The target is a bacterial arsenate reductase.

Target sequence: MMVYGIKNCSTVKKALTWFDSHKIKYDFCDLKEDPIDEATLNAWFKKLPGHLTWDMLINKSSMTWRNLSEREKKLADKQESAIQLIIEKPTVMKRPLVAIDKKVVSLGFNEAIFKQLFKK

Starting minibinder sequence: SILGMSDAEAEAYFRRHAAALERLRRKDGSFLVQRLGRAFRYAWSAWQLRGRVSRETLRQAVRRFYRLAREVMAEARRQGNEDLYLLAEAMLLN

Folding the sequences together gives this model.
Amino acid sequence: MMVYGIKNCSTVKKALTWFDSHKIKYDFCDLKEDPIDEATLNAWFKKLPGHLTWDMLINKSSMTWRNLSEREKKLADKQESAIQLIIEKPTVMKRPLVAIDKKVVSLGFNEAIFKQLFKK
Amino acid sequence: SILGMSDAEAEAYFRRHAAALERLRRKDGSFLVQRLGRAFRYAWSAWQLRGRVSRETLRQAVRRFYRLAREVMAEARRQGNEDLYLLAEAMLLN
């Protein structure tokens, strides 16, 4: 199980603390140090679970998004160009992102949703 | 360096090492192989998107990949991991 995010992000910290407190093993990928490649992003977009859509991976509430030019923001209008935006500006991506077997399982942190997804 | 290669040379570089990395990854799932693979694929993505991502993004991706490849090569030598050592060495050669 891979968790993608920025280690100093409060929402990411909450998710990692929740996994640790429930003794759930994970590997962590810091988006600033280990940004995600195009092939991985394409695979995620093709295999999103039914409640997620590719545009949800773009965090339009982030400071990174708010600092984009209008031209850069238009990259998020289409799936292919949204990948280019994430490659250029990895910190625009919604976090934490949890992936199992190269498939996105969840975006962000909500304790009730995490209980449903990761505790049975 | 990838940054000094023609487009044809760079494409051949990435395709050659992608094939070698895939062969190694099938038998070696170690942290070092996985981390080298991520850096390599990100550098390749930035190169494929050259002209659409900034030149600085491409430069940083390639330089980070080379730095990591050197670190992986040294650690593979200390661990006696010959296959990983040879792959990292080949990636650093022209």
């Amino acid at each position: 199980m891979m968790v993608y995010g920025i280690k100093n992000c409060s929402t990411v910290k909450k998710a990692l603390t929740w996994f640790d407190s429930h003794k759930i093993k994970y590997d962590f990928c810091d988006l600033k140090e280990d940004p995600i490649d195009e092939a991985t992003l394409n695979a995620w977009f093709k295999k999103l679970p039914g409640h997620l859509t590719w545009d949800m991976l773009i965090n339009k509430s982030s400071m990174t998004w708010r600092n984009l030019s209008e031209r850069e923001k238009k990259l998020a209008d289409k799936q292919e160009s949204a990948i280019q935006l994430i490659i250029e500006k990895p910190t625009v991506m919604k976090r934490p992102l949890v992936a199992i077997d190269k498939k996105v399982v969840s975006l962000g942190f909500n304790e009730a949703i995490f209980k449903q997804l990761f505790k049975k | 360096s990838i940054l000094g290669m023609s487009d044809a040379e760079a494409e051949a570089y990435f395709r050659r090492h992608a094939a070698a990395l895939e062969r190694l990854r099938r038998k070696d799932g170690s942290f070092l192989v996985q981390r080298l693979g991520r850096a390599f694929r990100y550098a390749w993505s930035a190169w494929q998107l050259r002209g659409r991502v900034s030149r600085e993004t491409l430069r940083q991706a390639v330089r980070r990949f080379y730095r990591l490849a050197r670190e992986v090569m040294a650690e593979a030598r200390r661990q006696g991991n010959e296959d990983l050592y040879l792959l990292a060495e080949a990636m650093l050669l022209n």

All structures and outcomes here are computed rather than measured, with each change judged by how a prediction model scores the interface.

## Mutant 1: R41A + L49A

In the starting design, which serves as the first template, Arg41 on helix 2 forms a salt bridge with target Asp37, and Leu49 rests against target Ile87. The double mutant ranks worse. It cannot be placed reliably on the target. Shortening both side chains probably removes useful contact, but their shares cannot be separated.

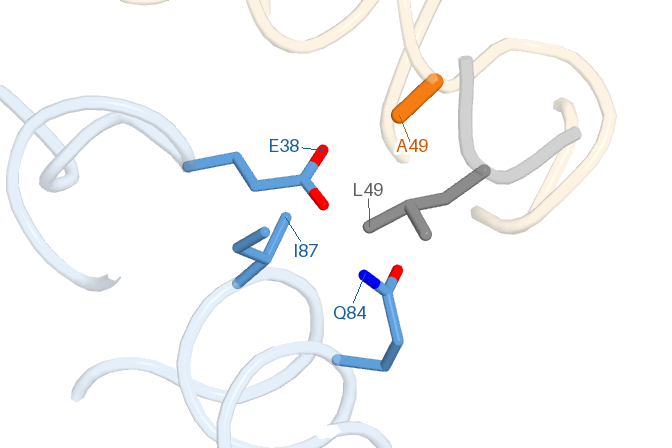
L49A near target Glu38, Gln84 and Ile87, with the old side chain gray, the new one orange and target residues blue. Here and below, any dashes link polar atoms that lie close in one sampled model; some don't hold up in repeat predictions, and the text doesn't count them.

## Mutant 2: R41H + S45R

Binder Arg41 pairs with target Asp37, while Ser45 lies against target Asp37 and Glu38 and hydrogen-bonds to the latter's backbone. The modelled interaction gets weaker, and its geometry is uncertain. Arginine may be too bulky for a site so near the target's main chain, although neither change is tested alone here.

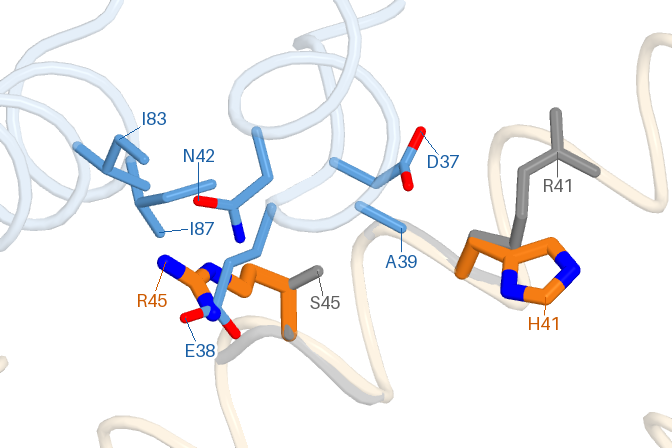
S45R and R41H overlaid on the template pose, with target residues including Asp37, Glu38 and Ile87.

## Mutant 3: Y42H

Tyr42, on binder helix 2, contacts target Pro35 and Ile87 and hydrogen-bonds to the Ile87 backbone. Histidine here gives a poorer predicted binder with no dependable placement. Its smaller, more polar ring likely covers this nonpolar patch less well.

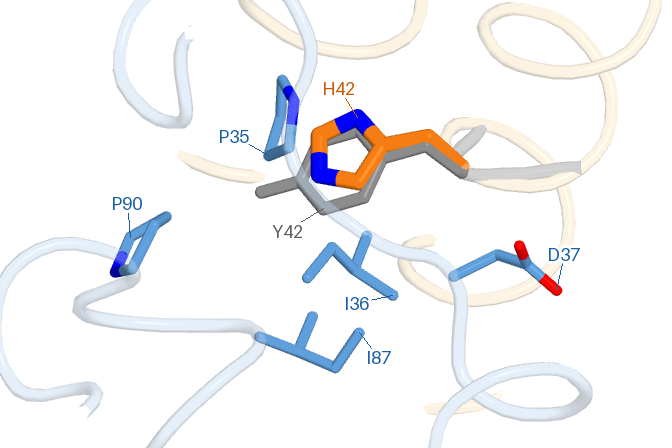
Y42H overlaid on the template pose, near target Pro35, Ile87 and Pro90.

## Mutant 4: F31R + Q48R

On binder helix 2, Phe31 has no consistent partner and Gln48 only grazes target Glu38. This mutant is far superior by the score and becomes the template. Arg31 now forms a salt bridge with target Asp27, and Arg48 another with target Glu38. Matching these acidic residues with positive charges plausibly explains the gain, which belongs to the pair jointly.

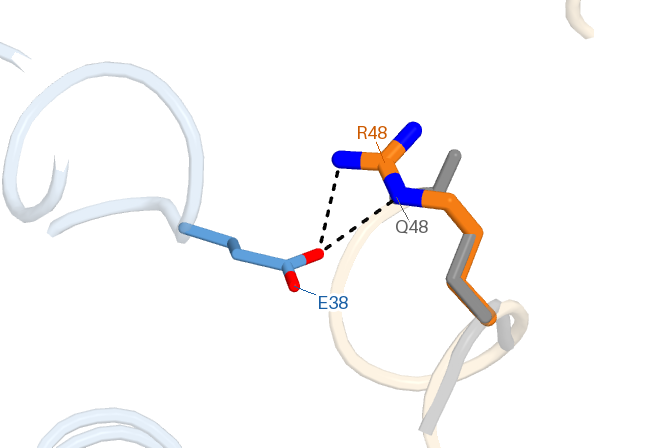
Q48R beside target Glu38.

## Mutant 5: L49G

Binder Leu49 makes a hydrophobic contact with target Ile87. With glycine in its place, the design ranks far worse, and no clear binding mode emerges. Glycine removes the side chain and also tends to loosen helices, so both effects may contribute.

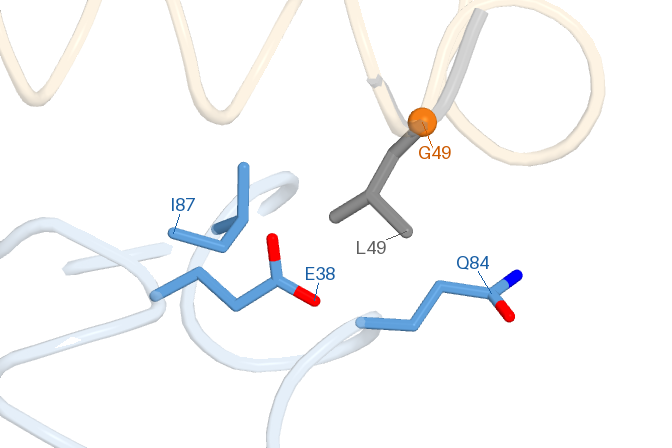
L49G overlaid on the template pose, near target Glu38, Gln84 and Ile87.

## Mutant 6: S45N

Binder Ser45 sits against target Glu38 and hydrogen-bonds to its backbone. The modelled interaction becomes much weaker, leaving the complex poorly defined. Taken with mutant 2, this suggests that the site has little room for anything larger than serine, even another hydrogen-bonding residue.

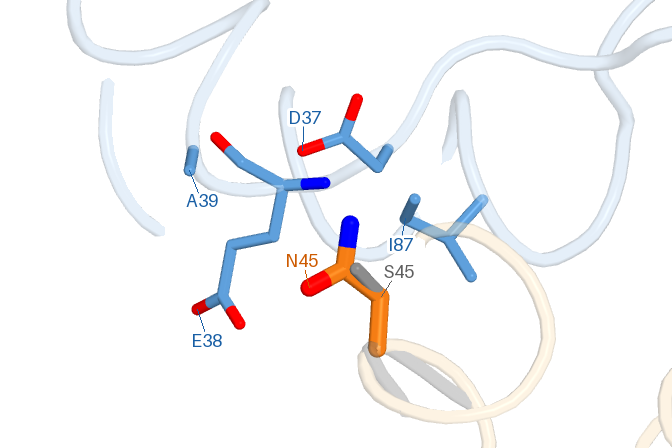
S45N overlaid on the template pose, near target Asp37, Glu38, Ala39 and Ile87.

## Mutant 7: Q34R + Y42R

On binder helix 2, Gln34 makes no lasting contact, whereas Tyr42 spans target Pro35 and Ile87. The result is a far poorer predicted binder whose position is unresolved. Putting a charge where the aromatic ring met nonpolar surface is a likely cause, though Q34R may also contribute.

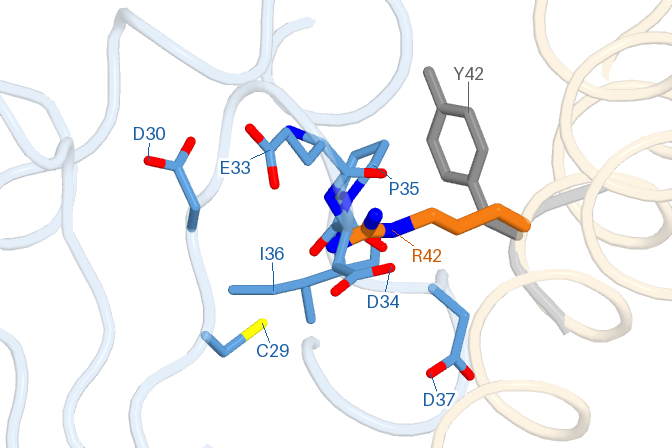
Y42R overlaid on the template pose, with target residues including Asp34, Pro35 and Ile36.

## Mutant 8: A46M + R52N

Binder Ala46 lightly brushes target Ile87. Arg52, in the loop after helix 2, lies against target Gln84 and hydrogen-bonds to it through its own backbone. The mutant ranks far worse and has no trustworthy docking arrangement. Methionine could crowd the interface, or the shorter asparagine could lose contact with the target.

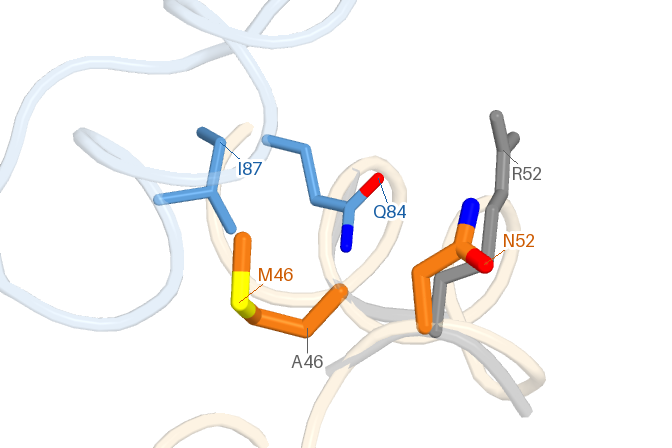
R52N and A46M overlaid on the template pose, near target Gln84 and Ile87.

## Mutant 9: R48K

Binder Arg48 forms a salt bridge with target Glu38. Lysine proves inferior by the score. It keeps the positive charge but scarcely reaches the glutamate, suggesting that arginine's length and broad guanidinium group matter here.

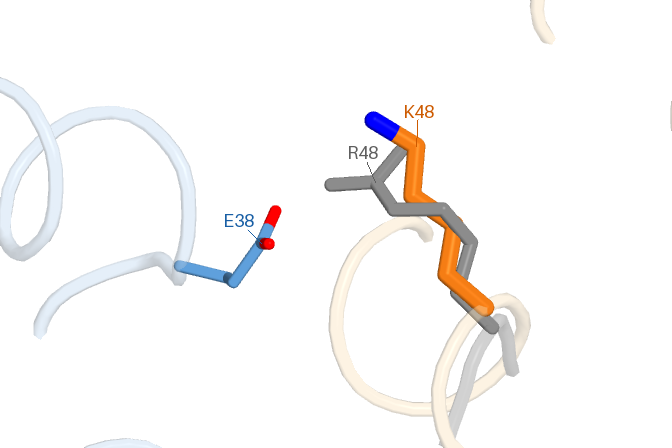
R48K beside target Glu38.

## Mutant 10: L68R

Leu68, on binder helix 3, has no regular contact with the target. The modelled interaction gets stronger, and the change joins the template. Arg68 forms a salt bridge with target Asp34 and hydrogen-bonds to the backbone of target Glu33. Binder Arg38 and Arg64 also gain contact with target Cys29 and Pro35, respectively. The long cationic side chain seems to tie helix 3 more closely to this acidic loop.

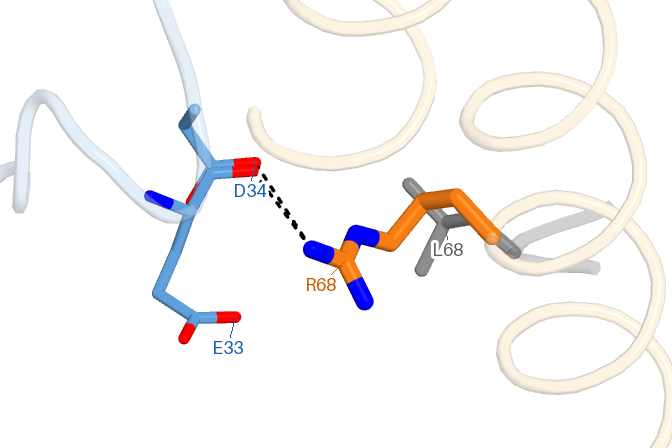
L68R beside target Glu33 and Asp34.

## Mutant 11: T57H

Thr57, on binder helix 3, touches target Glu88 and hydrogen-bonds to it. The histidine mutant is far inferior by the score, with no reliable model of the complex. The bulkier ring probably cannot reproduce the close fit of a short hydroxyl side chain.

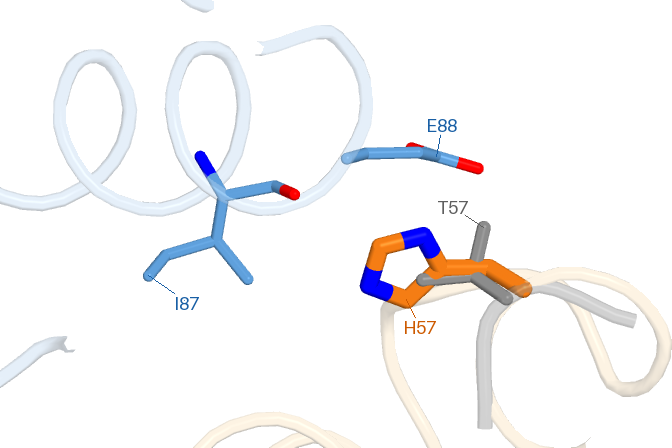
T57H near target Ile87 and Glu88.

## Mutant 12: R41Y + R64E

Binder Arg41 pairs with target Asp37, and Arg64 on helix 3 leans on target Pro35. Together the changes make the modelled interaction much weaker and its orientation doubtful. Glu64 may be repelled by the target's acidic loop, but a poor fit of Tyr41 cannot be excluded.

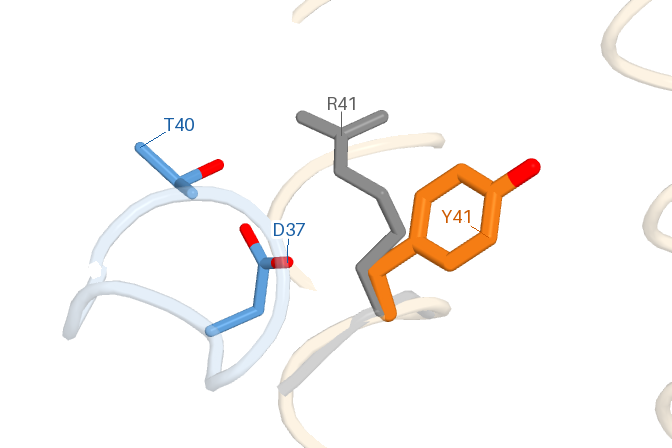
R41Y overlaid on the template pose, near target Asp37 and Thr40.

## Mutant 13: R31K + Y42F

Binder Arg31 forms a salt bridge with target Asp27, while Tyr42 contacts target Pro35 and Ile87 and hydrogen-bonds to the latter's backbone. The mutant ranks about level with the template, which is retained. Lys31 preserves the salt bridge, and Phe42 loses the hydrogen bond but touches target Pro35, Ile36 and Ile87. Although some contacts shift elsewhere, conserving the charge and the ring appears sufficient.

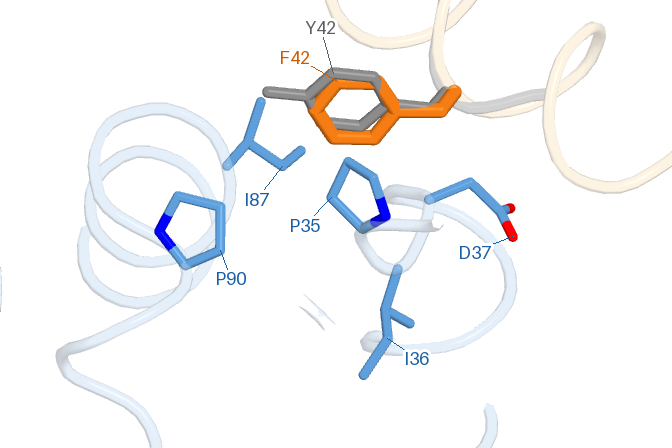
Y42F in the double mutant, near target Pro35, Ile36 and Ile87.

## Mutant 14: R38Q + R52A

Arg38, on binder helix 2, touches target Cys29 and pairs with target Asp34. In this template, Arg52 forms a salt bridge with target Glu80 besides contacting target Gln84. Replacing both yields a much poorer predicted binder that the model cannot position with confidence. Either set of lost contacts could be responsible on this evidence alone.

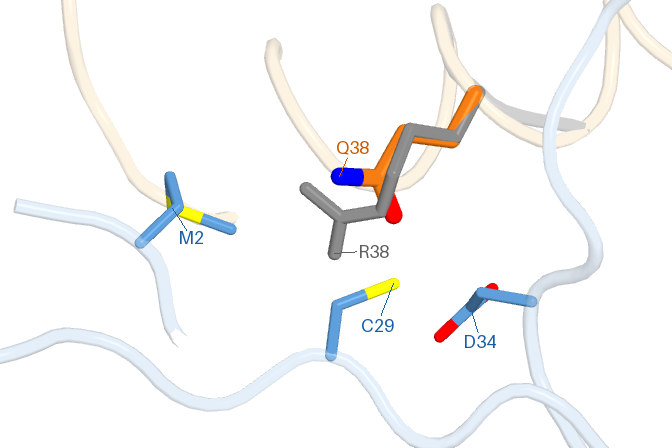
R38Q overlaid on the template pose, near target Met2, Cys29 and Asp34.

## Mutant 15: Y42F

This change removes only the hydroxyl of binder Tyr42, the residue that lies over target Pro35 and Ile87 and bonds to the Ile87 backbone. The modelled interaction is essentially unchanged, and the template keeps tyrosine. Phe42 again contacts target Pro35, Ile36 and Ile87, while binder Arg38 loses touch with target Cys29. Given the histidine result, a large hydrophobic ring seems to matter more than the hydrogen bond.

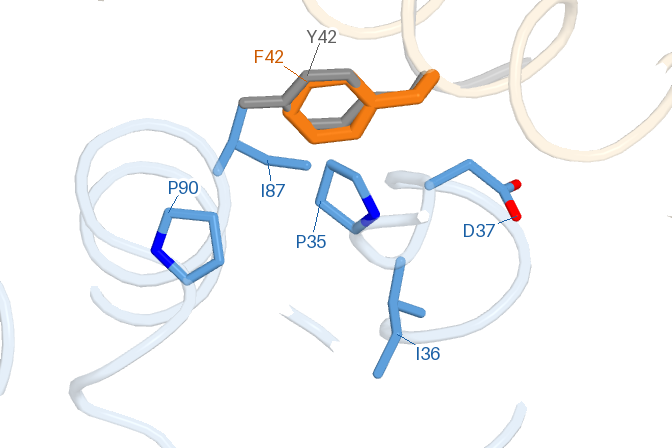
Y42F alone, near target Pro35, Ile36 and Ile87.

## Mutant 16: R31V + R48P

Binder Arg31 and Arg48 form salt bridges with target Asp27 and Glu38, respectively. The design ranks far worse, and its binding mode is undetermined. Neither replacement can pair with a carboxylate, and proline may additionally distort helix 2.

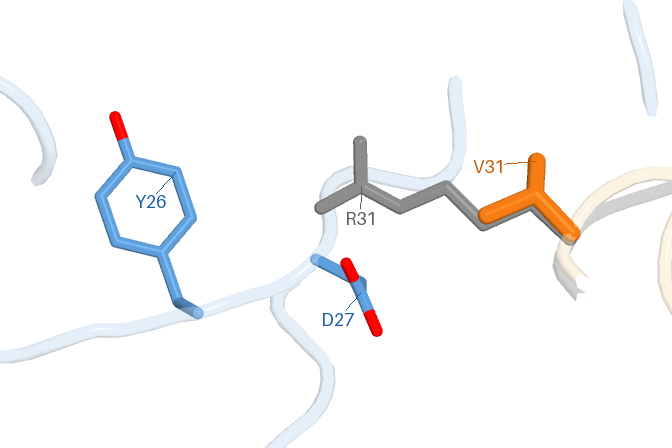
R31V overlaid on the template pose, near target Tyr26 and Asp27.

## Mutant 17: R41H

Binder Arg41 lies along target Asp37 and forms a salt bridge with it. Histidine is comparable by the score and is not adopted. His41 keeps the contact without the salt bridge, while binder Arg68 gains one with target Glu33. The charge at position 41 thus looks dispensable, which points toward S45R in mutant 2, although that template differs.

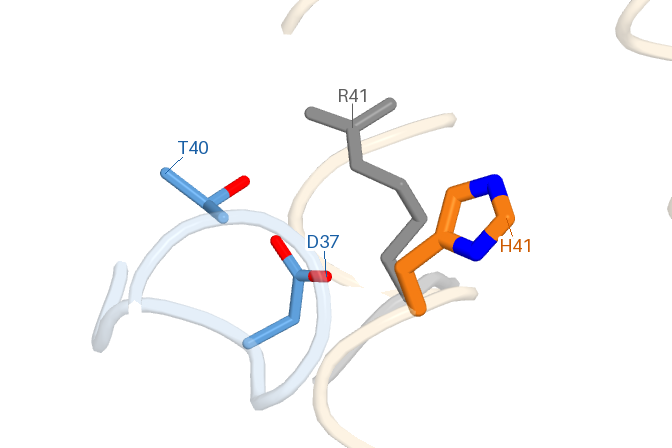
R41H near target Asp37 and Thr40.

## Mutant 18: R41S

The same binder arginine, partner of target Asp37, now becomes serine. The modelled interaction gets weaker. Ser41 still touches the aspartate without a salt bridge, binder Arg38 loses contact with target Cys29, and binder Arg25 is no longer near the like-charged target Lys102. These contacts do not clearly explain the difference from histidine; serine may simply cover too little surface.

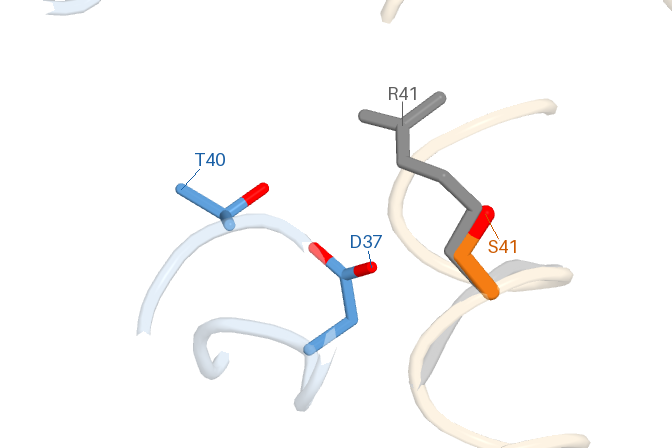
R41S near target Asp37 and Thr40.

## Mutant 19: R38Q

Binder Arg38 contacts target Cys29 and forms a salt bridge with target Asp34. Glutamine gives a better predicted binder and is kept. Gln38 rests against target Asp34 and hydrogen-bonds to the backbone of target Asp34 and Pro35, although binder Arg31 loses its salt bridge with target Asp27. The neutral amide may suit this loop because binder Arg68 already offsets the aspartate's charge. Since mutant 14 differs from this design only by R52A, its large decline implicates the loss of Arg52.

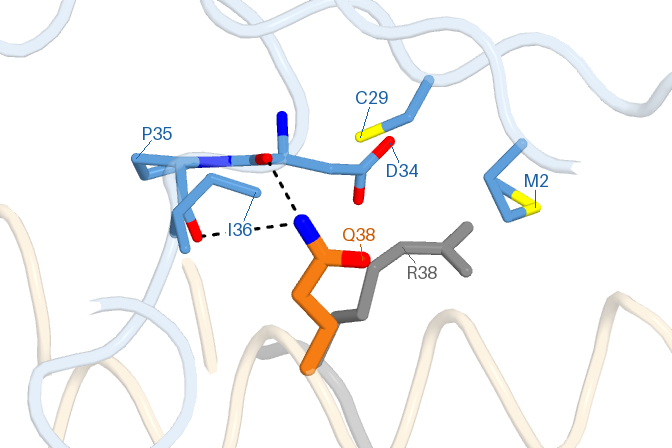
R38Q near target Met2, Cys29, Asp34, Pro35 and Ile36.

## Final design and interface preferences

The best design of the series carries F31R + R38Q + Q48R + L68R and ranks far better than the starting design.

Final sequence: SILGMSDAEAEAYFRRHAAALERLRRKDGSRLVQRLGQAFRYAWSAWRLRGRVSRETLRQAVRRFYRRAREVMAEARRQGNEDLYLLAEAMLLN

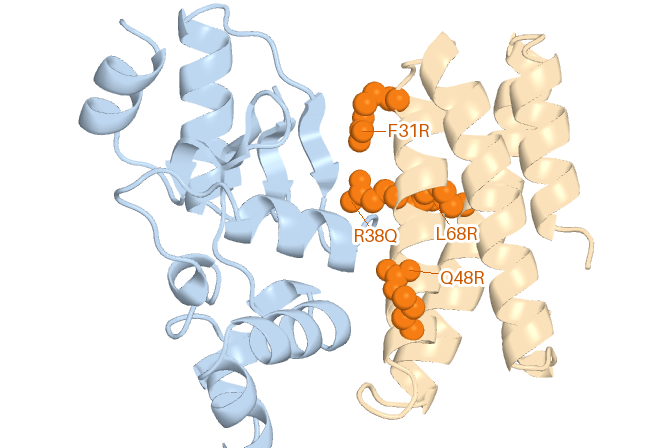
The final complex, with the target pale blue, the binder pale orange and side chains that differ from the start as orange spheres.

The predictions favor a binder that covers the nonpolar patch at target Pro35 and Ile87 and surrounds it with polar and positive groups. On the binder, this means tyrosine or phenylalanine at position 42 and leucine at 49. Small hydroxyl residues are preferred at close approaches: Ser45 at the backbone of target Glu38, and Thr57 at target Glu88, which the untested binder Val53 and Ser54 also contact.

Arginine is favored at binder position 48 for target Glu38, at 68 for target Glu33 and Asp34, and at 52 beside target Gln84. Position 31, facing target Asp27, accepts arginine or lysine. Positive charge is not needed everywhere, since position 41 tolerates histidine and position 38 does better with a glutamine that bonds to the target backbone.

The predictions disfavor larger side chains at binder positions 45 and 57, histidine at 42, lysine at 48, and truncation at 41, 49 or 52. Arginine at 42, methionine at 46, proline at 48 and glutamate at 64 also look risky, though each is tested only alongside another change.